Q: A tryptophan on a strand of the Membranihabitans single-stranded DNA-binding protein sits amid the site this minibinder covers.

The target is: MKNVRNQVQIIGRLGRDVELKTTQGDKKLANMNVAVNRYYTNAIGQKVENTDWFRVVAWGKMAENMANILHKGDEVMIQGRLATRSYEDKNKILQYVTEIVAEQFLFITSPKQVVAS

The starting binder is: MTKEEAIELIKELIEKMNEKQKEEIKEIFKKMKEAKEKGFKSEKEKRDLIFDLGAVLVDVAWEHGPPGVPEMAKKMFNVVFDNLDEFIEKLNQ

Modelled complex:
Amino acid sequence: MKNVRNQVQIIGRLGRDVELKTTQGDKKLANMNVAVNRYYTNAIGQKVENTDWFRVVAWGKMAENMANILHKGDEVMIQGRLATRSYEDKNKILQYVTEIVAEQFLFITSPKQVVAS
Amino acid sequence: MTKEEAIELIKELIEKMNEKQKEEIKEIFKKMKEAKEKGFKSEKEKRDLIFDLGAVLVDVAWEHGPPGVPEMAKKMFNVVFDNLDEFIEKLNQ
């Protein structure tokens, strides 16, 4: 049973190819930015398209799998959990980042593969 | 955020770009300049450019700050498009 207290799902497009790193201790880390489009009607009746960008990370085998399968522009479903971490920026100011830690993913489509109709 | 603040923020992001990011944004700027002169070839081309610019700016912002750039990516496209020559000059510094 998955952890129902902290679970998120998004469907979006990768902004860039997956960045795969090896961290201290030989753990693989994948970094991704995923764009999720929202469509809504505003207060004066206009249809609006908005894009939300989410930071997605993955560890270990999941990181390697995502890096091997996913490319810039691919549509992907990510299931995972929210995590908040802190770091000091170059000005020594403490910053907080909320990111999605991927636990599962599903490749949906590539913009280049849709051309065959 | 004011237009002047957005311009200064985008210049700051350009300053922080690595060489790969600079090459990517050069290609984006080239396509934007063509679209400004000749019009967009399609709505898809415009959406793809909005996405591509957003992706590069967000990539830089997540590494270097400041926070808030991801939520403003579409507005930043309009600022860049309207002031393109100024940003091309900044990139070539």
């Amino acid at each position: 049973m998955k952890n129902v207290r902290n679970q998120v799902q998004i469907i979006g497009r990768l902004g860039r190819d997956v960045e795969l790193k090896t961290t201290q201790g030989d753990k693989k880390l994948a970094n991704m930015n995923v764009a999720v489009n929202r469509y809504y009607t505003n207060a004066i009746g206009q249809k609006v398209e908005n894009t939300d960008w989410f930071r997605v990370v993955a560890w270990g085998k999941m990181a390697e799998n995502m890096a091997n399968i996913l490319h810039k522009g691919d549509e992907v479903m990510i299931q995972g959990r929210l995590a908040t971490r802190s770091y000091e920026d170059k000005n020594k100011i403490l910053q907080y980042v909320t990111e999605i830690v991927a636990e599962q993913f599903l490749f949906i489509t590539s913009p280049k593969q849709v051309v065959a109709s | 955020m004011t237009k002047e603040e957005a311009i200064e923020l985008i210049k700051e992001l350009i300053e922080k770009m690595n060489e790969k990011q600079k090459e990517e944004i050069k290609e984006i700027f080239k396509k934007m300049k063509e679209a400004k002169e000749k019009g967009f070839k399609s709505e898809k081309e415009k959406r793809d450019l909005i996405f591509d610019l957003g992706a590069v700016l967000v990539d830089v912002a997540w590494e270097h700050g400041p926070p808030g750039v991801p939520e403003m990516a579409k507005k930043m496209f309009n600022v860049v498009f309207d002031n393109l020559d100024e940003f091309i000059e900044k990139l070539n510094q």

How do they meet?

A: All structures and binding effects here are computed, not measured. Binder F51, A55 and V58 on helix 3 and P70 on helix 4 surround target W53. Binder E24 and D59 form salt bridges with target R16.

Q: What does W62F on helix 3 do?

A: Predicted affinity increases, and the substitution is kept. Tryptophan rests against target N33 and R55, while phenylalanine also reaches W53, F54 and V97, suggesting that the smaller ring fits better. Binder D59 gains a hydrogen bond to target N33.

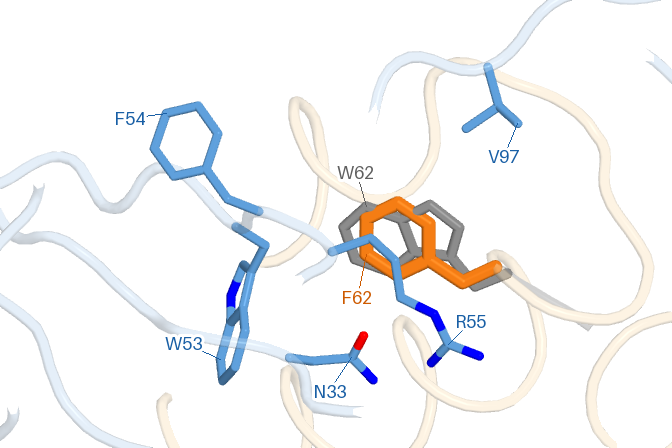
W62F, with the old side chain gray, the new one orange, and target N33, W53, F54, R55 and V97 blue. Only one of the repeated predictions is pictured each time, with dashes for its possible hydrogen bonds; the text follows the consensus of the predictions, so the two can differ.

Q: And F51L, on the same helix?

A: This candidate is expected to be a weaker binder than the best design so far. Phenylalanine spans target R13, G15, A35 and W53, whereas leucine keeps only W53, apparently covering too little surface. F51 stays.

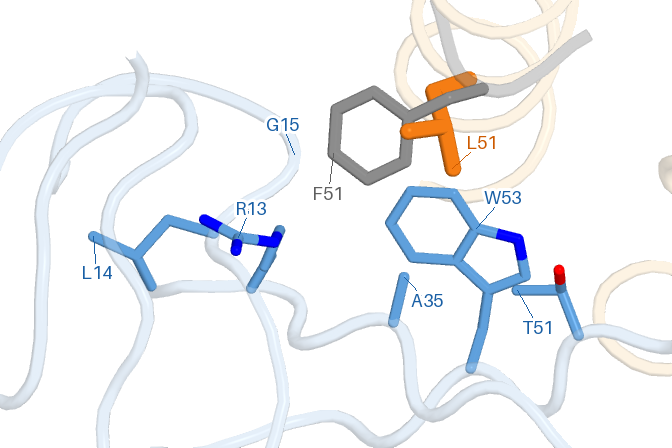
F51L beside target R13, G15, A35 and W53.

Q: What about E12I on helix 1?

A: It is expected to reduce affinity and is dropped. Uncharged isoleucine cannot keep glutamate's salt bridge to target K90, and binder K74 loses its hydrogen bond to the target E49 backbone. Either loss may matter.

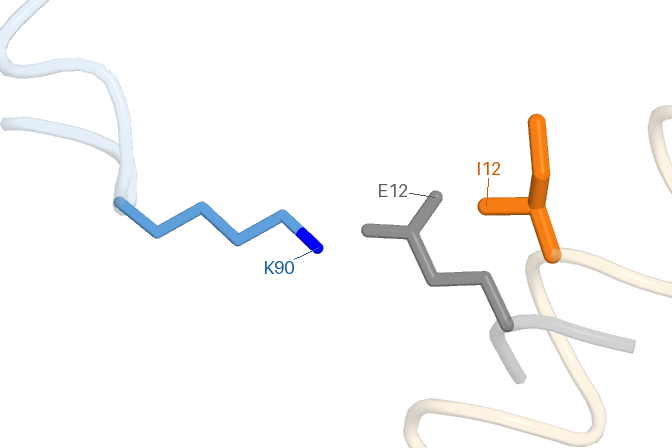
E12I with target K90.

Q: How does F51L/D59E on helix 3 fare?

A: It comes out far behind in the prediction. No reliable binding arrangement emerges, so the fate of the F51 packing and of D59's links to target R16 and N33 is unknown. F51L alone costs less, suggesting that the longer acid adds to the harm.

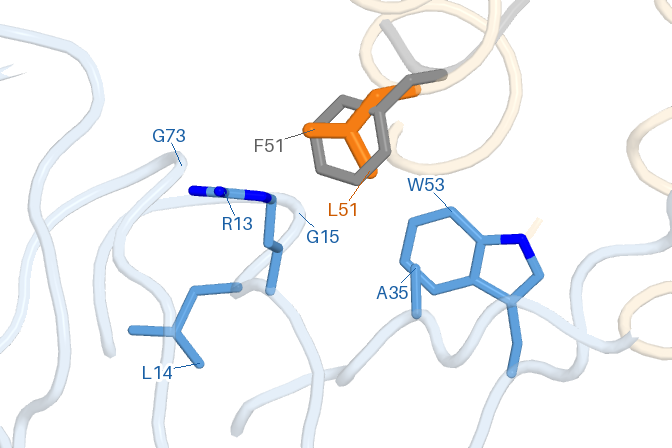
F51L, from F51L/D59E, near target R13, G15, A35 and W53.

Q: What happens with E24D/A73V, on helices 2 and 4?

A: The pair is expected to enhance affinity and joins W62F. In the W62F design, E24 no longer holds target R16 steadily, and the shorter aspartate restores that salt bridge. Position 73 only grazes target W53 either way. Binder D59 also gains a bridge to target R55, and binder F62 a backbone hydrogen bond to target R85. Neither substitution can be credited separately.

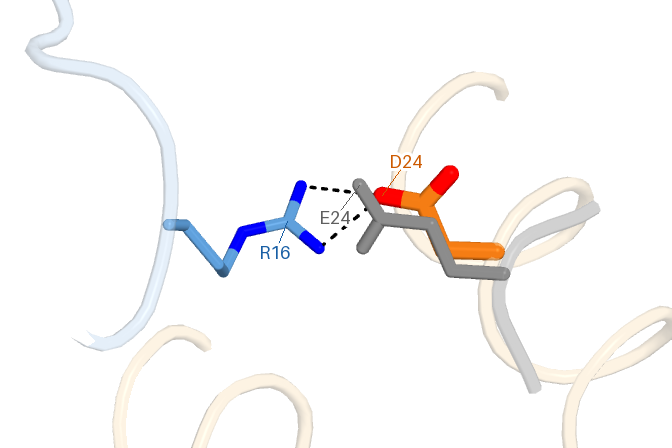
E24D with target R16.

Q: Does M17A, in a binder loop, matter?

A: Predicted affinity decreases, so methionine stays. Neither side chain holds the target steadily, but the bridge from binder E63 to target R55 is among the contacts lost elsewhere. The effect may be indirect.

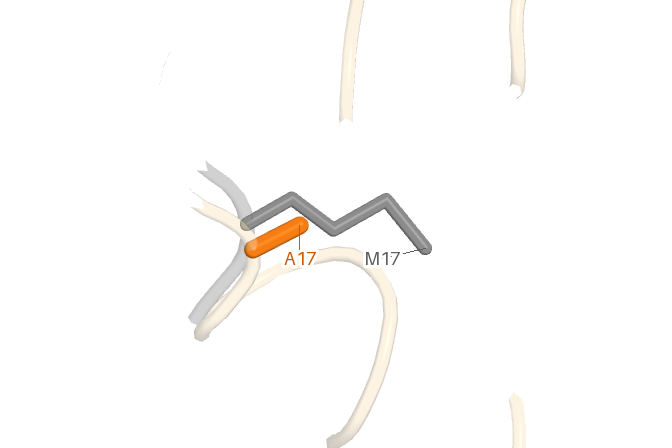
M17A, with no target residue near enough to draw.

Q: And A55G on helix 3?

A: Predicted affinity is about unchanged, and the substitution is not adopted. Alanine lies against target G15, R16 and W53, which glycine merely brushes, so its methyl group seems to offer little net benefit.

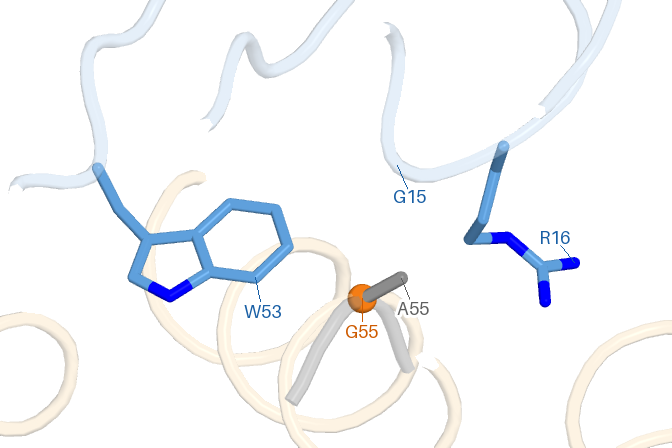
A55G facing target G15, R16 and W53.

Q: What about Q21Y/G54L/A55E/H64Q, across helices 2 and 3?

A: This candidate is expected to be a much weaker binder and is discarded. It cannot be placed on the target with confidence. Of the replaced residues, only A55 packs closely, so burying glutamate by target G15 and W53 is a possible cause, though the others may contribute.

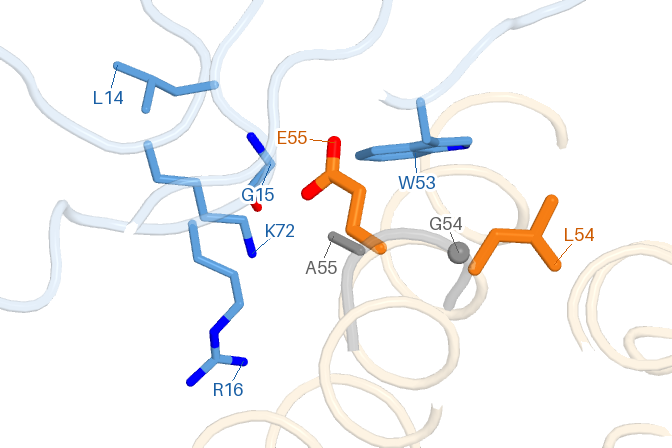
A55E and G54L near target G15, R16, W53 and K72.

Q: How does V58Q/D59Q on helix 3 do?

A: Predicted affinity decreases sharply, so both originals stay. Valine offers nonpolar packing against target N33 and W53, and aspartate pairs with target R16 and R55. Glutamines plausibly suit neither role, but there is no dependable model of their contacts.

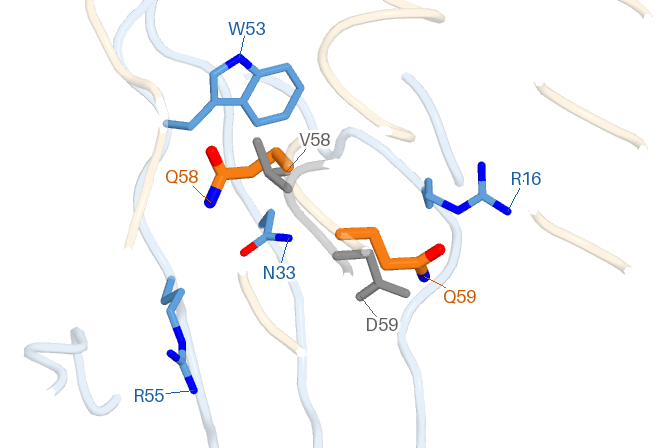
V58Q and D59Q with target R16, N33, W53 and R55.

Q: What does P70Y on helix 4 bring?

A: It comes out behind in the prediction and is set aside. Proline skims target T51 and W53, while tyrosine hydrogen-bonds to N33 and lies against N33, W53, F54 and R55. However, binder D59 loses target N33 and R55, and binder F62 loses N33. The new ring seems to compete for an occupied patch.

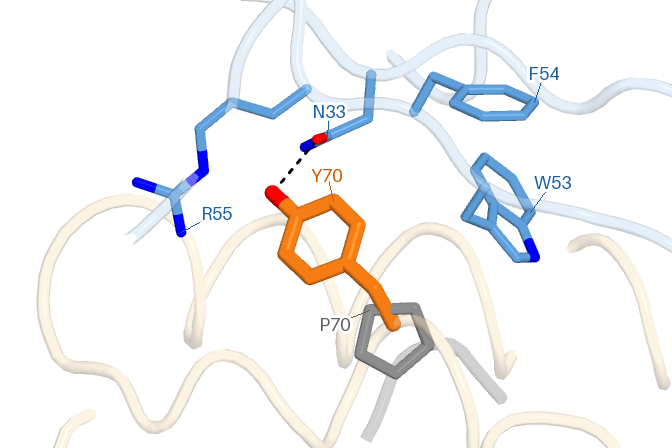
P70Y beside target N33, W53, F54 and R55.

Q: And V56E/K74R, on helices 3 and 4?

A: The pair is expected to reduce affinity greatly and is not kept. Glutamate turns a faint contact with target R16 into a salt bridge, but arginine trades lysine's bond to the target E49 backbone for glancing contacts with target N50, T51 and D52. Binder D59 also loses target R55. The blame cannot be apportioned.

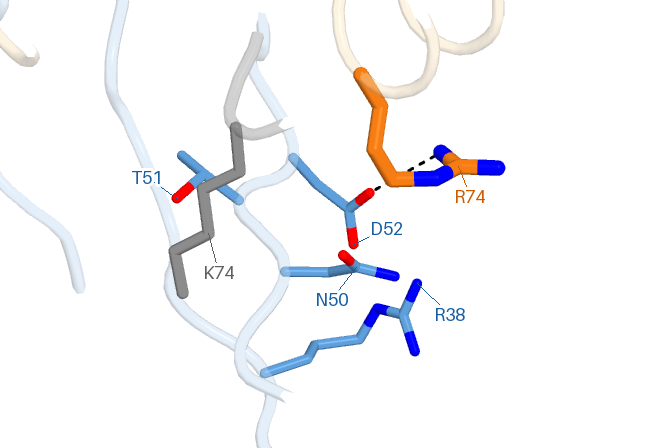
K74R near target R38, N50, T51 and D52, with the old binder overlaid on the new pose.

Q: What does F62I do on helix 3?

A: It comes out far behind in the prediction, so F62 remains. The ring covers target N33, W53, F54, R55 and V97, but isoleucine reaches only R55, and binder D59 loses its bonds to target N33 and R55. A flat aromatic face probably suits this surface better than a branched chain.

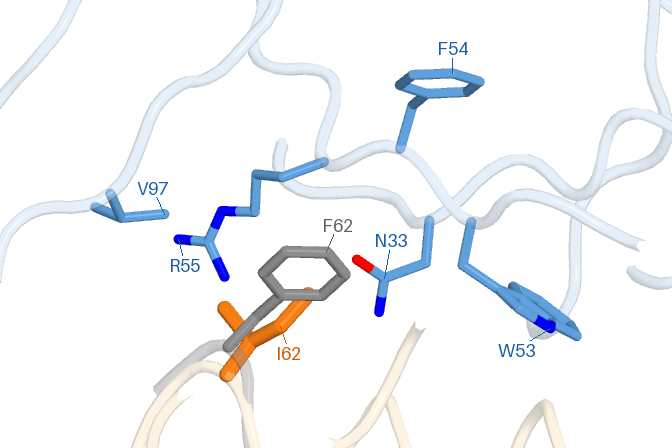
F62I with target N33, W53, F54, R55 and V97.

Q: How about Q21N/R47L/V56G/E63K, on helices 2 and 3?

A: Predicted affinity decreases greatly, and the candidate is dropped. Position 63 swaps a bridge to target R55 for one to target E19, previously an adjacent like charge. The other positions have at most marginal contacts before and after. Glycine might loosen helix 3, but the contacts do not explain so large a loss.

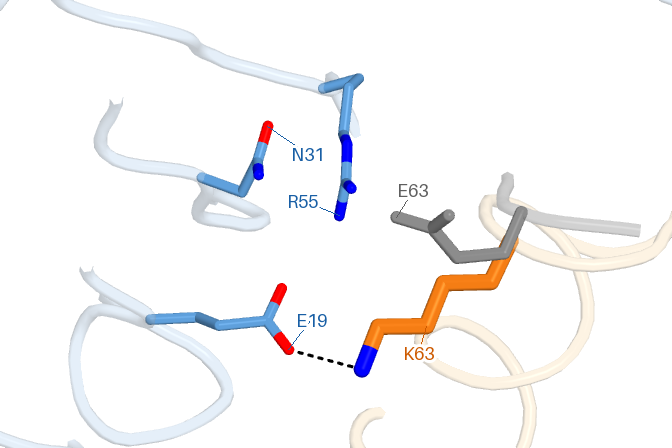
E63K among target E19, N31 and R55.

Q: And G54Q/A55G/E63D/P70A, on helices 3 and 4?

A: This candidate is expected to be a stronger binder and becomes the best design so far. Where G54 hardly meets target W53, glutamine rests against it and forms a hydrogen bond. Binder G55 makes lighter contact than alanine, D63 retains the bridge to target R55, and A70 loses proline's faint contacts. Binder K74 shifts from target E49 to the target's T51 backbone and D52. Q54 is a plausible contributor, but no candidate isolates it.

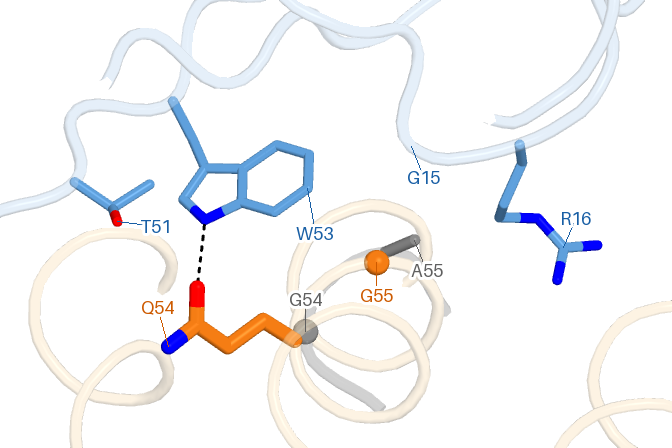
A55G and G54Q beside target G15, R16, T51 and W53.

Q: What does the loop substitution M17A do in this background?

A: It again comes out behind in the prediction and is left out. Neither residue has a lasting target contact, so methionine may instead support the binder's own fold.

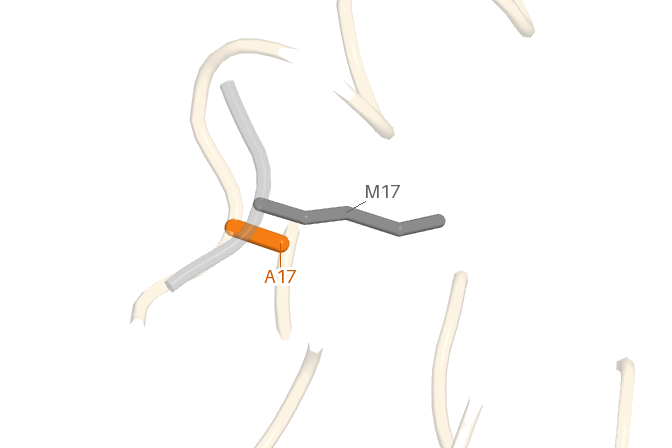
M17A, with no target residue within drawing distance.

Q: What about K20R/D48Q/F51I/G65D, spanning helices 2 and 3 and a loop?

A: It is expected to be a much weaker binder and is rejected. Isoleucine keeps target W53 but loses R13 and G15, echoing F51L. Binder R20 gains a bridge to target D17, while binder D24 loses target R16. Position 48 still lacks steady contact, and position 65 keeps its backbone bond to target Y87. The missing ring is a likely contributor, though not isolated here.

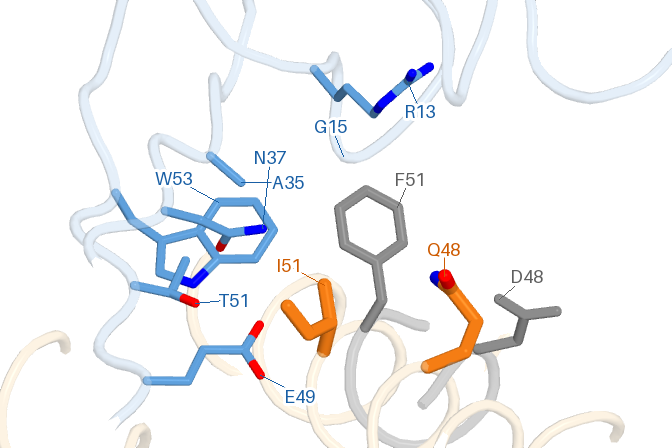
F51I and D48Q near target R13, G15, A35, E49 and W53.

Q: Which design is best overall?

A: The one carrying E24D/G54Q/A55G/W62F/E63D/P70A/A73V, which comes out far ahead of the start in the prediction and has a confidently modelled interface.

Its sequence is: MTKEEAIELIKELIEKMNEKQKEDIKEIFKKMKEAKEKGFKSEKEKRDLIFDLQGVLVDVAFDHGPPGVAEMVKKMFNVVFDNLDEFIEKLNQ

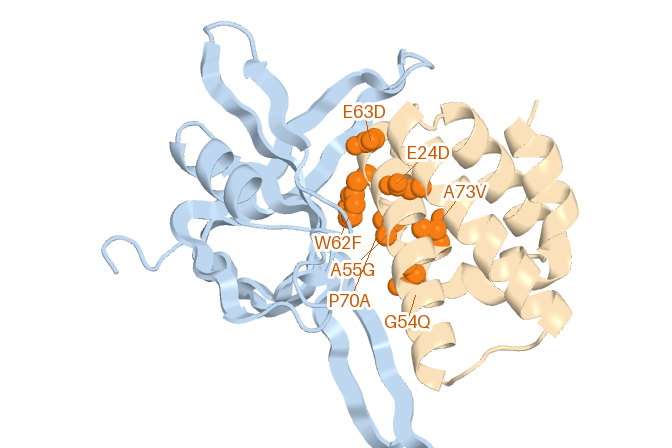
The final complex, with the target pale blue, the binder pale orange and the changed side chains as orange spheres.

Q: What does this target want from a binder?

A: The predictions favor enclosing target W53 with phenylalanines at binder positions 51 and 62, alongside nonpolar V58 and hydrogen-bonding Q54. Around that core they favor complementary charges: binder D24 and D59 for target R16, binder D59 and D63 for target R55, binder D52 for target K72, and binder R47 and K74 for target E49 and D52, respectively. Position 55 accepts alanine or glycine.

They disfavor leucine at 51, isoleucine at 62, tyrosine at 70, and the substitutions E12I and M17A. Every candidate replacing D59 also falls far behind in the prediction, though always with another substitution present. A new contact seems a poor bargain when it displaces those of F51, D59 or F62.